Client: The target is a VWFA domain-containing protein from Pocillopora: MATTSLTCCLSFSLAPPPCSTPVDLAFIIDSSGSIGRTNYKKQKNFVKEVAKTFGLSPNGSRAAMVLYSNSASVKARFGQYTDPKEFDGAVDSLPYERGLTRIDKALELTASDIFAQSRSGVPKIAMLITDGTQTAAADAKGLKEASEPLRQAGVRVLAVGVGKGVDREELRLVTESDEDVVVAADFEDLLLKLSNLTSQACRLAGKHHQKSVRSTCGLRAAGA

The starting minibinder is: GYVRETTAAMPLMDDDDALDAFWELRGYVKENGTEEDKRLLRDFIKEFSKEYEPFAEIAAELLQ

Computed backbone of the complex, before any changes:
């Protein structure tokens, strides 16, 4: 069909562009032993591809990074790496810690140390990546409790689970809706879903403001 | 089998390789392991944590 049969609507792009507005995006990166050396490298590639799709720039979208295993640590703050090539270098330099899976500590640190310094008026997204479930530890918080400071800061969480070891119901505890939980069989499958993940993150970024102003009953015939 | 061979080899590996082997073995045992495999791995976790201090924190959480 197709290209020889003219419809003026087919001149439109078939792939949507990245977010049209700046976003502050924090990556919460799994450095647990269960992910494995090969998949850890694939996770790094996935992070770089997502950041590339958002388009990092000094006055545009910005990325931060939190790395977690037995504990959590900040690896990049908003504004630290606004050049995409420098950000990619920072991703490549992330150590593989081979520890436990303390999602609770990662969520709390992201709220306290990343989003406490984010700019106002810019949508805030946290992308949690994991291949497993929260480590049961005596001092562990439930994930709904651990994610509460992010919710109070207006941060929307997109939870990305990879592999058979994830628990969708556990990941749902940190998101506002079921559609914000994305589970993939492996990182190759996840990369195939990259456009959908990016679109979902952009919808989360716009949903807070644009829902109250949209009233478009008169334009449906043009968009078909 | 696989559990016995891997656990016997781990003390001879450098730290990163030993941890990689451990986590791969644990993943295998969770997915495919017999009750004997699970027992052998648990016994190994106890003994290896006594000899390899960086593993102690991991072992403490996995054994509870």
């Amino acid at each position: 069909m197709a290209t020889t049969s003219l419809t003026c609507c087919l001149s439109f792009s078939l792939a949507p562009p990245p977010c049209s507005t700046p976003v502050d995006l924090a990556f919460i990166i799994d450095s647990s032993g269960s992910i494995g050396r090969t998949n850890y490298k694939k996770q790094k590639n996935f992070v770089k591809e997502v950041a590339k799709t958002f388009g990092l720039s000094p006055n545009g979208s910005r990325a931060a990074m939190v790395l977690y295993s037995n504990s959590a640590s900040v690896k990049a703050r908003f504004g630290q790496y606004t050049d995409p090539k420098e950000f990619d270098g920072a991703v490549d330099s992330l150590p593989y810690e081979r520890g436990l899976t303390r999602i609770d500590k990662a969520l709390e640190l992201t709220a306290s140390d990343i989003f406490a310094q984010s700019r106002s008026g810019v949508p805030k997204i946290a992308m949690l990546i994991t291949d497993g479930t929260q480590t049961a530890a005596a001092d562990a918080k439930g994930l709904k409790e651990a994610s509460e400071p992010l919710r109070q800061a207006g941060v929307r969480v997109l939870a990305v689970g990879v592999g058979k070891g994830v628990d969708r119901e556990e990941l749902r505890l940190v998101t506002e809706s079921d559609e914000d939980v994305v589970v993939a069989a492996d990182f190759e499958d996840l990369l195939l879903k990259l456009s959908n993940l990016t679109s979902q993150a952009c919808r989360l970024a716009g949903k807070h403001h644009q829902k109250s102003v949209r009233s478009t009953c008169g334009l449906r015939a043009a968009g078909a | 089998g696989y559990v016995r061979e891997t656990t016997a080899a781990m003390p001879l590996m450098d730290d990163d390789d030993a941890l990689d082997a451990f986590w791969e073995l644990r993943g295998y045992v969770k997915e495919n392991g017999t009750e004997e495999d699970k027992r052998l791995l648990r016994d190994f976790i106890k003994e290896f944590s006594k000899e390899y201090e960086p593993f102690a924190e991991i072992a403490a959480e996995l054994l509870q």

Consultant: All structures and binding outcomes here are computed rather than measured.

Client: Were the binder to carry I45L and E57I, how would it fare against the start?

Consultant: Likely better, so both carry forward. Binder position 57, in helix 4, rests against the target's Asn70 as either glutamate or isoleucine. Position 45, in helix 3, has no lasting target contact before or after. The contacts don't show which substitution helps.

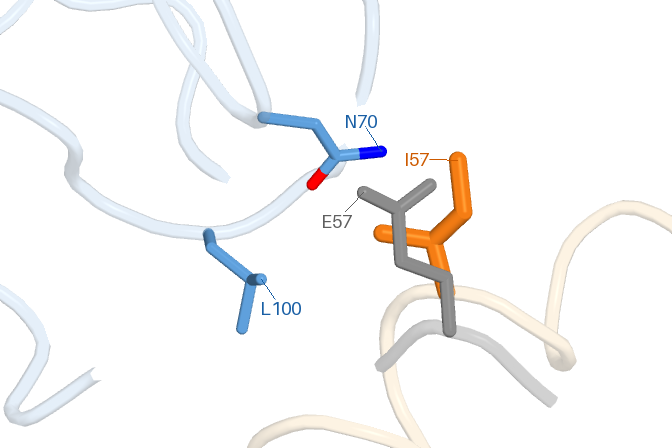
E57I beside target Asn70 and Leu100, with the old side chain gray, the new one orange and target residues blue. In every panel, a dashed line is a polar contact in that particular model; only those that persist from model to model count as bonds in the text.

Client: Is adding E61A favourable for binding?

Consultant: Yes, it is predicted to be favourable, giving the best design so far. The binder's Glu61, in helix 4, lies against target Leu100 and Ala137, but also near the negatively charged Asp139. Alanine keeps the Leu100 contact and probably relieves that repulsion.

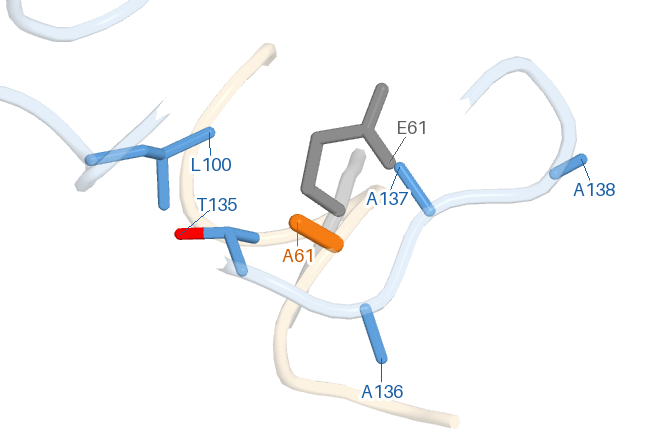
E61A with target Leu100 and Thr135 through Ala138.

Client: Would you expect D20A with W23L to loosen the binder's hold?

Consultant: Yes, the predicted hold loosens greatly. In binder helix 2, Asp20 forms salt bridges with target Arg37 and Arg98, while Trp23 covers target Gly33 and Gly99 and hydrogen-bonds to the Arg98 backbone. Neither new side chain can make those polar interactions, and the variant cannot be placed reliably.

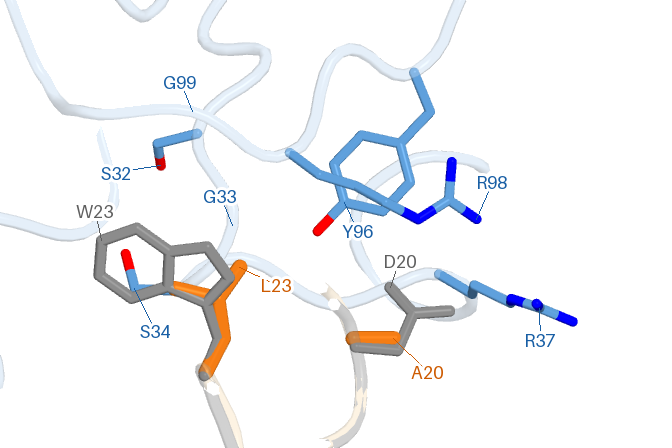
D20A and W23L overlaid on the earlier pose, near target Gly33, Arg37, Arg98 and Gly99.

Client: Do L19G and E31T improve affinity?

Consultant: No, predicted affinity drops sharply. In binder helix 2, Leu19 leans on target Arg98, which glycine hardly reaches. Glu31 only grazes target Lys164, and threonine has no stable contact. Lost packing and glycine's tendency to destabilize helices are plausible causes, though neither substitution is isolated.

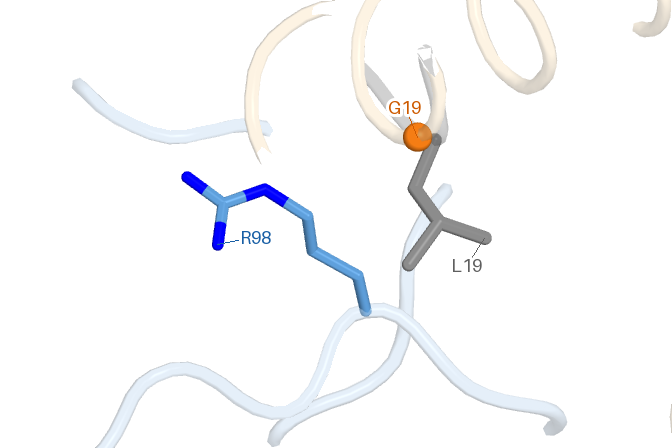
L19G beside target Arg98.

Client: How would D16N with L19K fare against the best design so far?

Consultant: Likely far worse. The binder's Asp16, in helix 2, makes a salt bridge and a backbone hydrogen bond with target Arg98; asparagine stays in contact but loses both. Binder Lys19 touches Arg98 as leucine does, but brings a positive charge that may repel it.

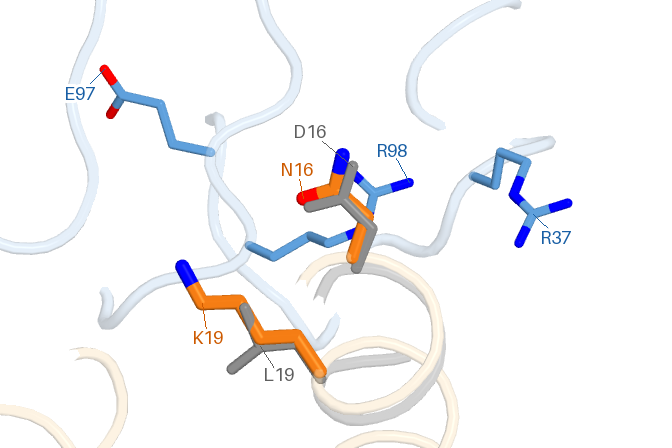
D16N and L19K with target Arg37, Glu97 and Arg98.

Client: Is L19M with L62Y a favourable change?

Consultant: No, it is predicted to be strongly unfavourable. Binder position 19 still meets target Arg98, and position 62, in helix 4, still meets target Leu100. However, binder Asp16 loses its backbone hydrogen bond to Arg98, suggesting that the new shapes shift how the binder sits.

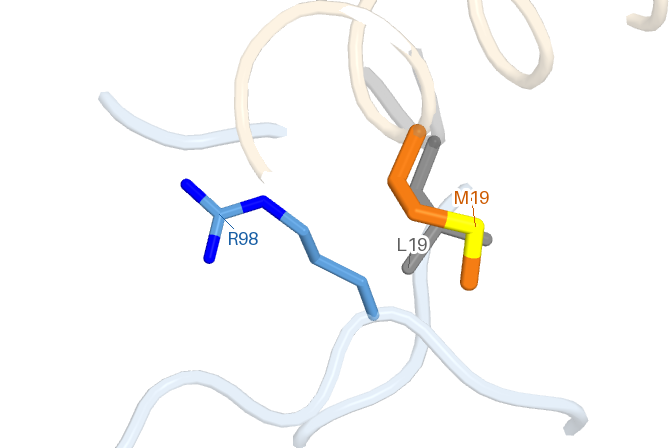
L19M beside target Arg98.

Client: Would D16G and D20L loosen the hold?

Consultant: Yes, the modelled hold is much looser, with no dependable bound arrangement. The binder gives up the acidic groups that pair Asp16 with target Arg98, and Asp20 with target Arg37 and Arg98. Glycine and leucine presumably leave this positive patch poorly matched.

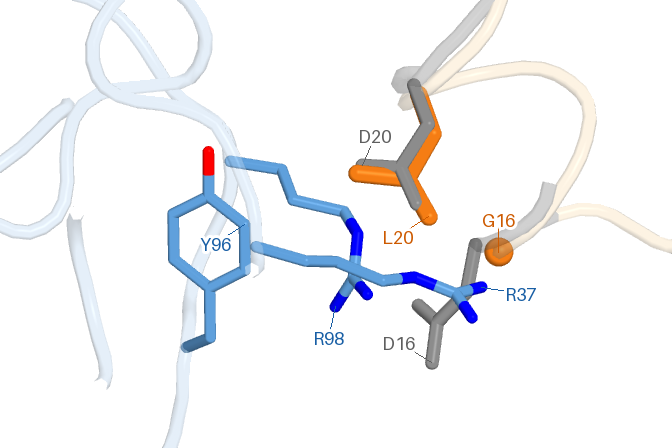
D16G and D20L overlaid on the earlier pose, near target Arg37, Tyr96 and Arg98.

Client: Does Y52R with I57E improve affinity?

Consultant: Yes, predicted affinity improves, and this becomes the best design so far. Binder position 57 returns to glutamate, still against target Asn70. Position 52, in a binder loop, has no persistent target contact either way, so the contacts leave the gain unexplained. Both directions of the swap at 57 accompany gains, each with another substitution, so neither residue is shown to be superior.

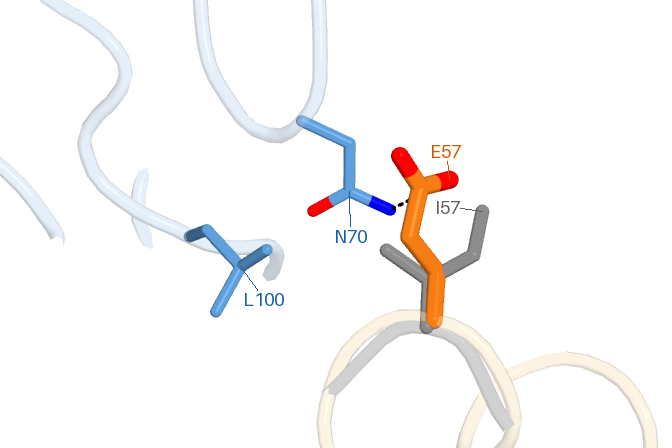
I57E beside target Asn70 and Leu100.

Client: Were that design to carry L19V and D20E, how would it fare?

Consultant: Likely far worse, and its position on the target becomes uncertain. Binder Leu19 and Asp20 both lie against target Arg98, with Asp20 also bridging to Arg37. Valine remains hydrophobic and glutamate acidic, so length and shape appear to matter at one or both positions.

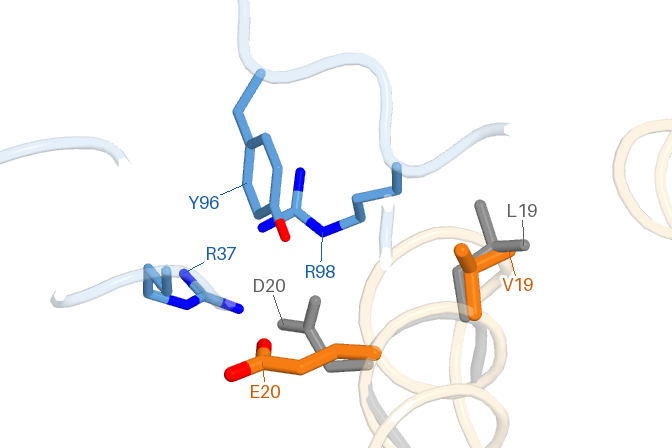
L19V and D20E overlaid on the earlier pose, near target Arg37, Tyr96 and Arg98.

Client: Are L19R and D20S favourable together?

Consultant: No, they are computed to be highly unfavourable, leaving no trustworthy placement. Serine lacks the charge behind binder Asp20's salt bridges, and arginine replaces the leucine resting on target Arg98. A more positive helix probably suits the target's arginines badly.

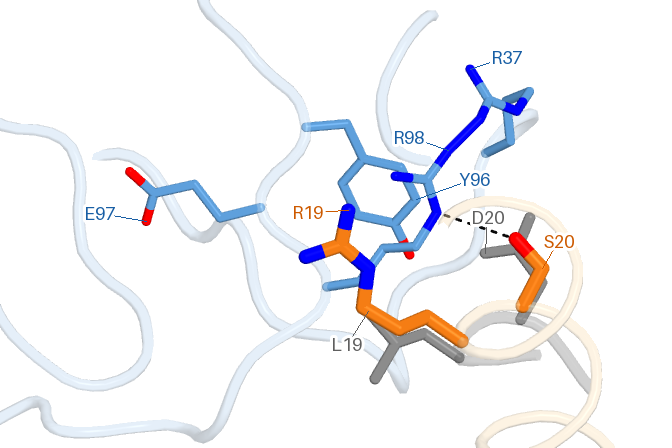
L19R and D20S with target Arg37, Tyr96, Glu97 and Arg98.

Client: Would you expect W23L alone to loosen the hold?

Consultant: Yes, the predicted hold weakens greatly, and no convincing complex emerges. Binder Trp23 spreads over target Gly33, Gly99 and Leu100 and hydrogen-bonds to the Arg98 backbone. Glycines leave room for a flat ring to approach the main chain, and leucine has neither that ring nor its hydrogen-bond donor, which may explain the loss.

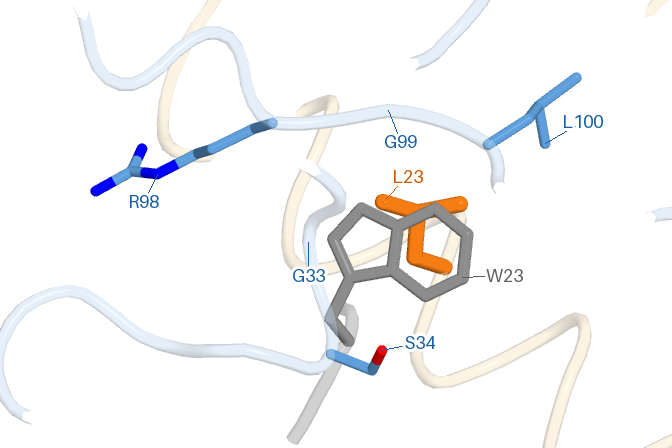
W23L with target Gly33, Ser34, Arg98, Gly99 and Leu100.

Client: Do W23N and A61H improve affinity?

Consultant: No, expected affinity falls steeply, and the binding arrangement is unresolved. Asparagine can donate a hydrogen bond but cannot cover the surface that binder Trp23 does. Histidine adds bulk where binder Ala61 meets target Leu100, though losing tryptophan could be enough by itself.

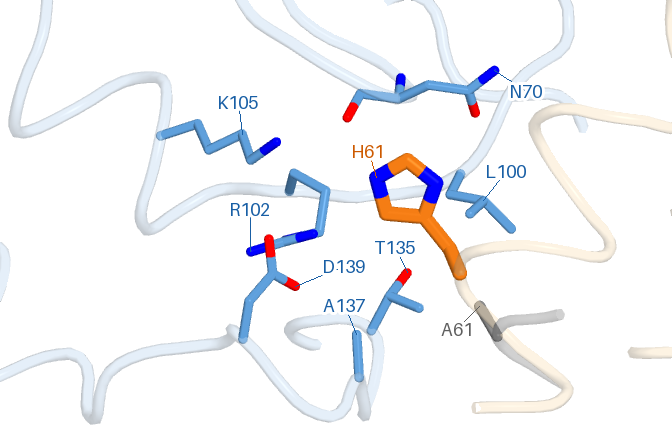
A61H with nearby target residues including Leu100, Ala137 and Asp139.

Client: How would L19F with I58W compare with the best design so far?

Consultant: Likely far worse, without a reliable fit on the target. Binder Leu19 contacts target Arg98, and Ile58, in helix 4, contacts target Leu100. Larger aromatic side chains might crowd either site.

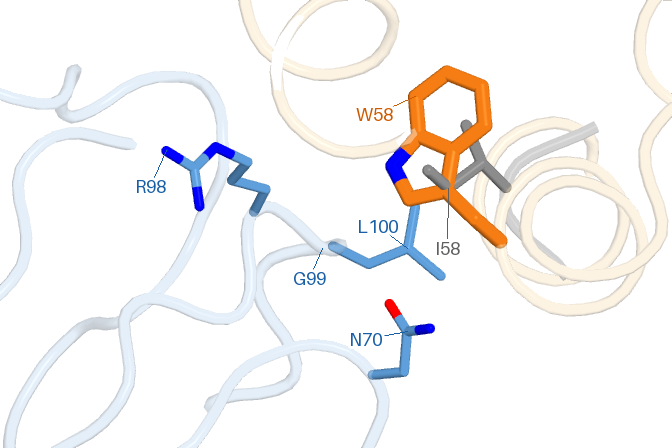
I58W overlaid on the earlier pose, near target Asn70, Arg98, Gly99 and Leu100.

Client: Is E57H a favourable substitution?

Consultant: No, the prediction is unfavourable. Binder Glu57 sits against target Asn70, whereas histidine only brushes Asn70 and Leu100. The neighbouring binder Ile58 also loses its Leu100 contact, so the ring seems to disturb the local fit of helix 4.

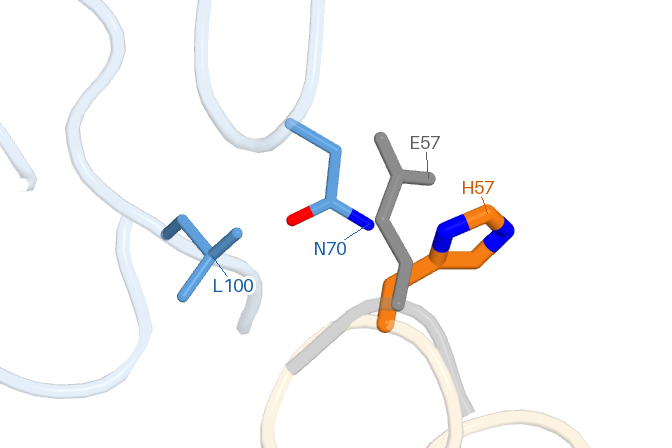
E57H beside target Asn70 and Leu100.

Client: Would E57D with L62N loosen the hold?

Consultant: Yes, it is predicted to loosen. Binder Asp57 retains the contact with target Asn70, but Asn62 gives up leucine's packing against target Leu100 and merely skims Ala136. Losing that hydrophobic contact is a plausible cause, although the shorter acid may contribute.

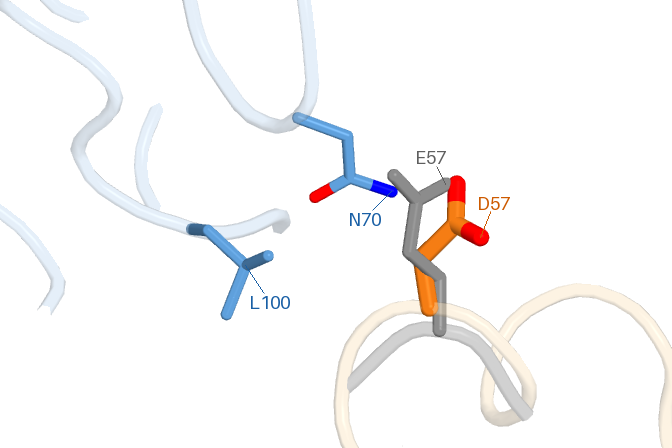
E57D beside target Asn70 and Leu100.

Client: Which design ranks best overall?

Consultant: The one carrying I45L, Y52R and E61A, with glutamate restored at 57. It is predicted to bind far better than the start, with a confidently modelled interface. Its sequence is: GYVRETTAAMPLMDDDDALDAFWELRGYVKENGTEEDKRLLRDFLKEFSKEREPFAEIAAALLQ

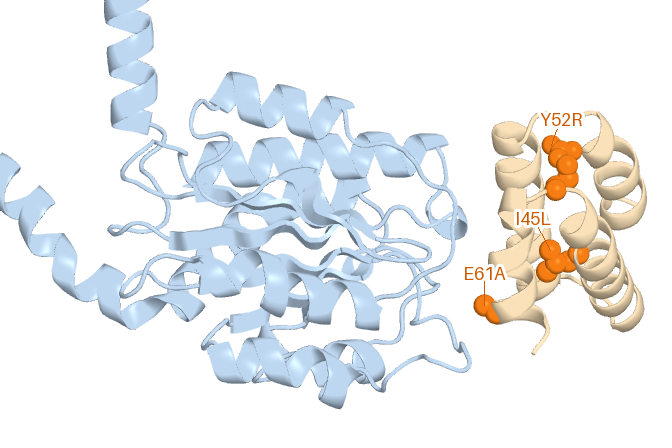
The whole final complex, with the target pale blue, the binder pale orange and side chains that differ from the start as orange spheres.

Client: What does this target want from a binder?

Consultant: On binder helix 2, the predictions favour acids facing the target's arginines: Asp16 for Arg98, Asp17 for Arg37, and Asp20 for both. They also favour binder Leu19 against target Arg98, and binder Trp23 lying over the target's glycines while bonding to the Arg98 backbone. The case for Trp23 is the clearest, since positions 16, 19 and 20 change only in paired substitutions and Asp17 is never varied.

On binder helix 4, they favour hydrophobic Ile58, Ala61 and Leu62 around target Leu100, with Glu57 beside target Asn70. Just beyond, binder Gln64 hydrogen-bonds to the backbone of target Ala136 and Ala138. The predictions argue against glutamate at binder position 61, near target Asp139, against histidine at 57, and against shrinking Trp23. Less directly, they discourage replacing Asp16, Leu19 or Asp20, and putting bulky aromatic or polar side chains where Ile58 and Leu62 meet the target.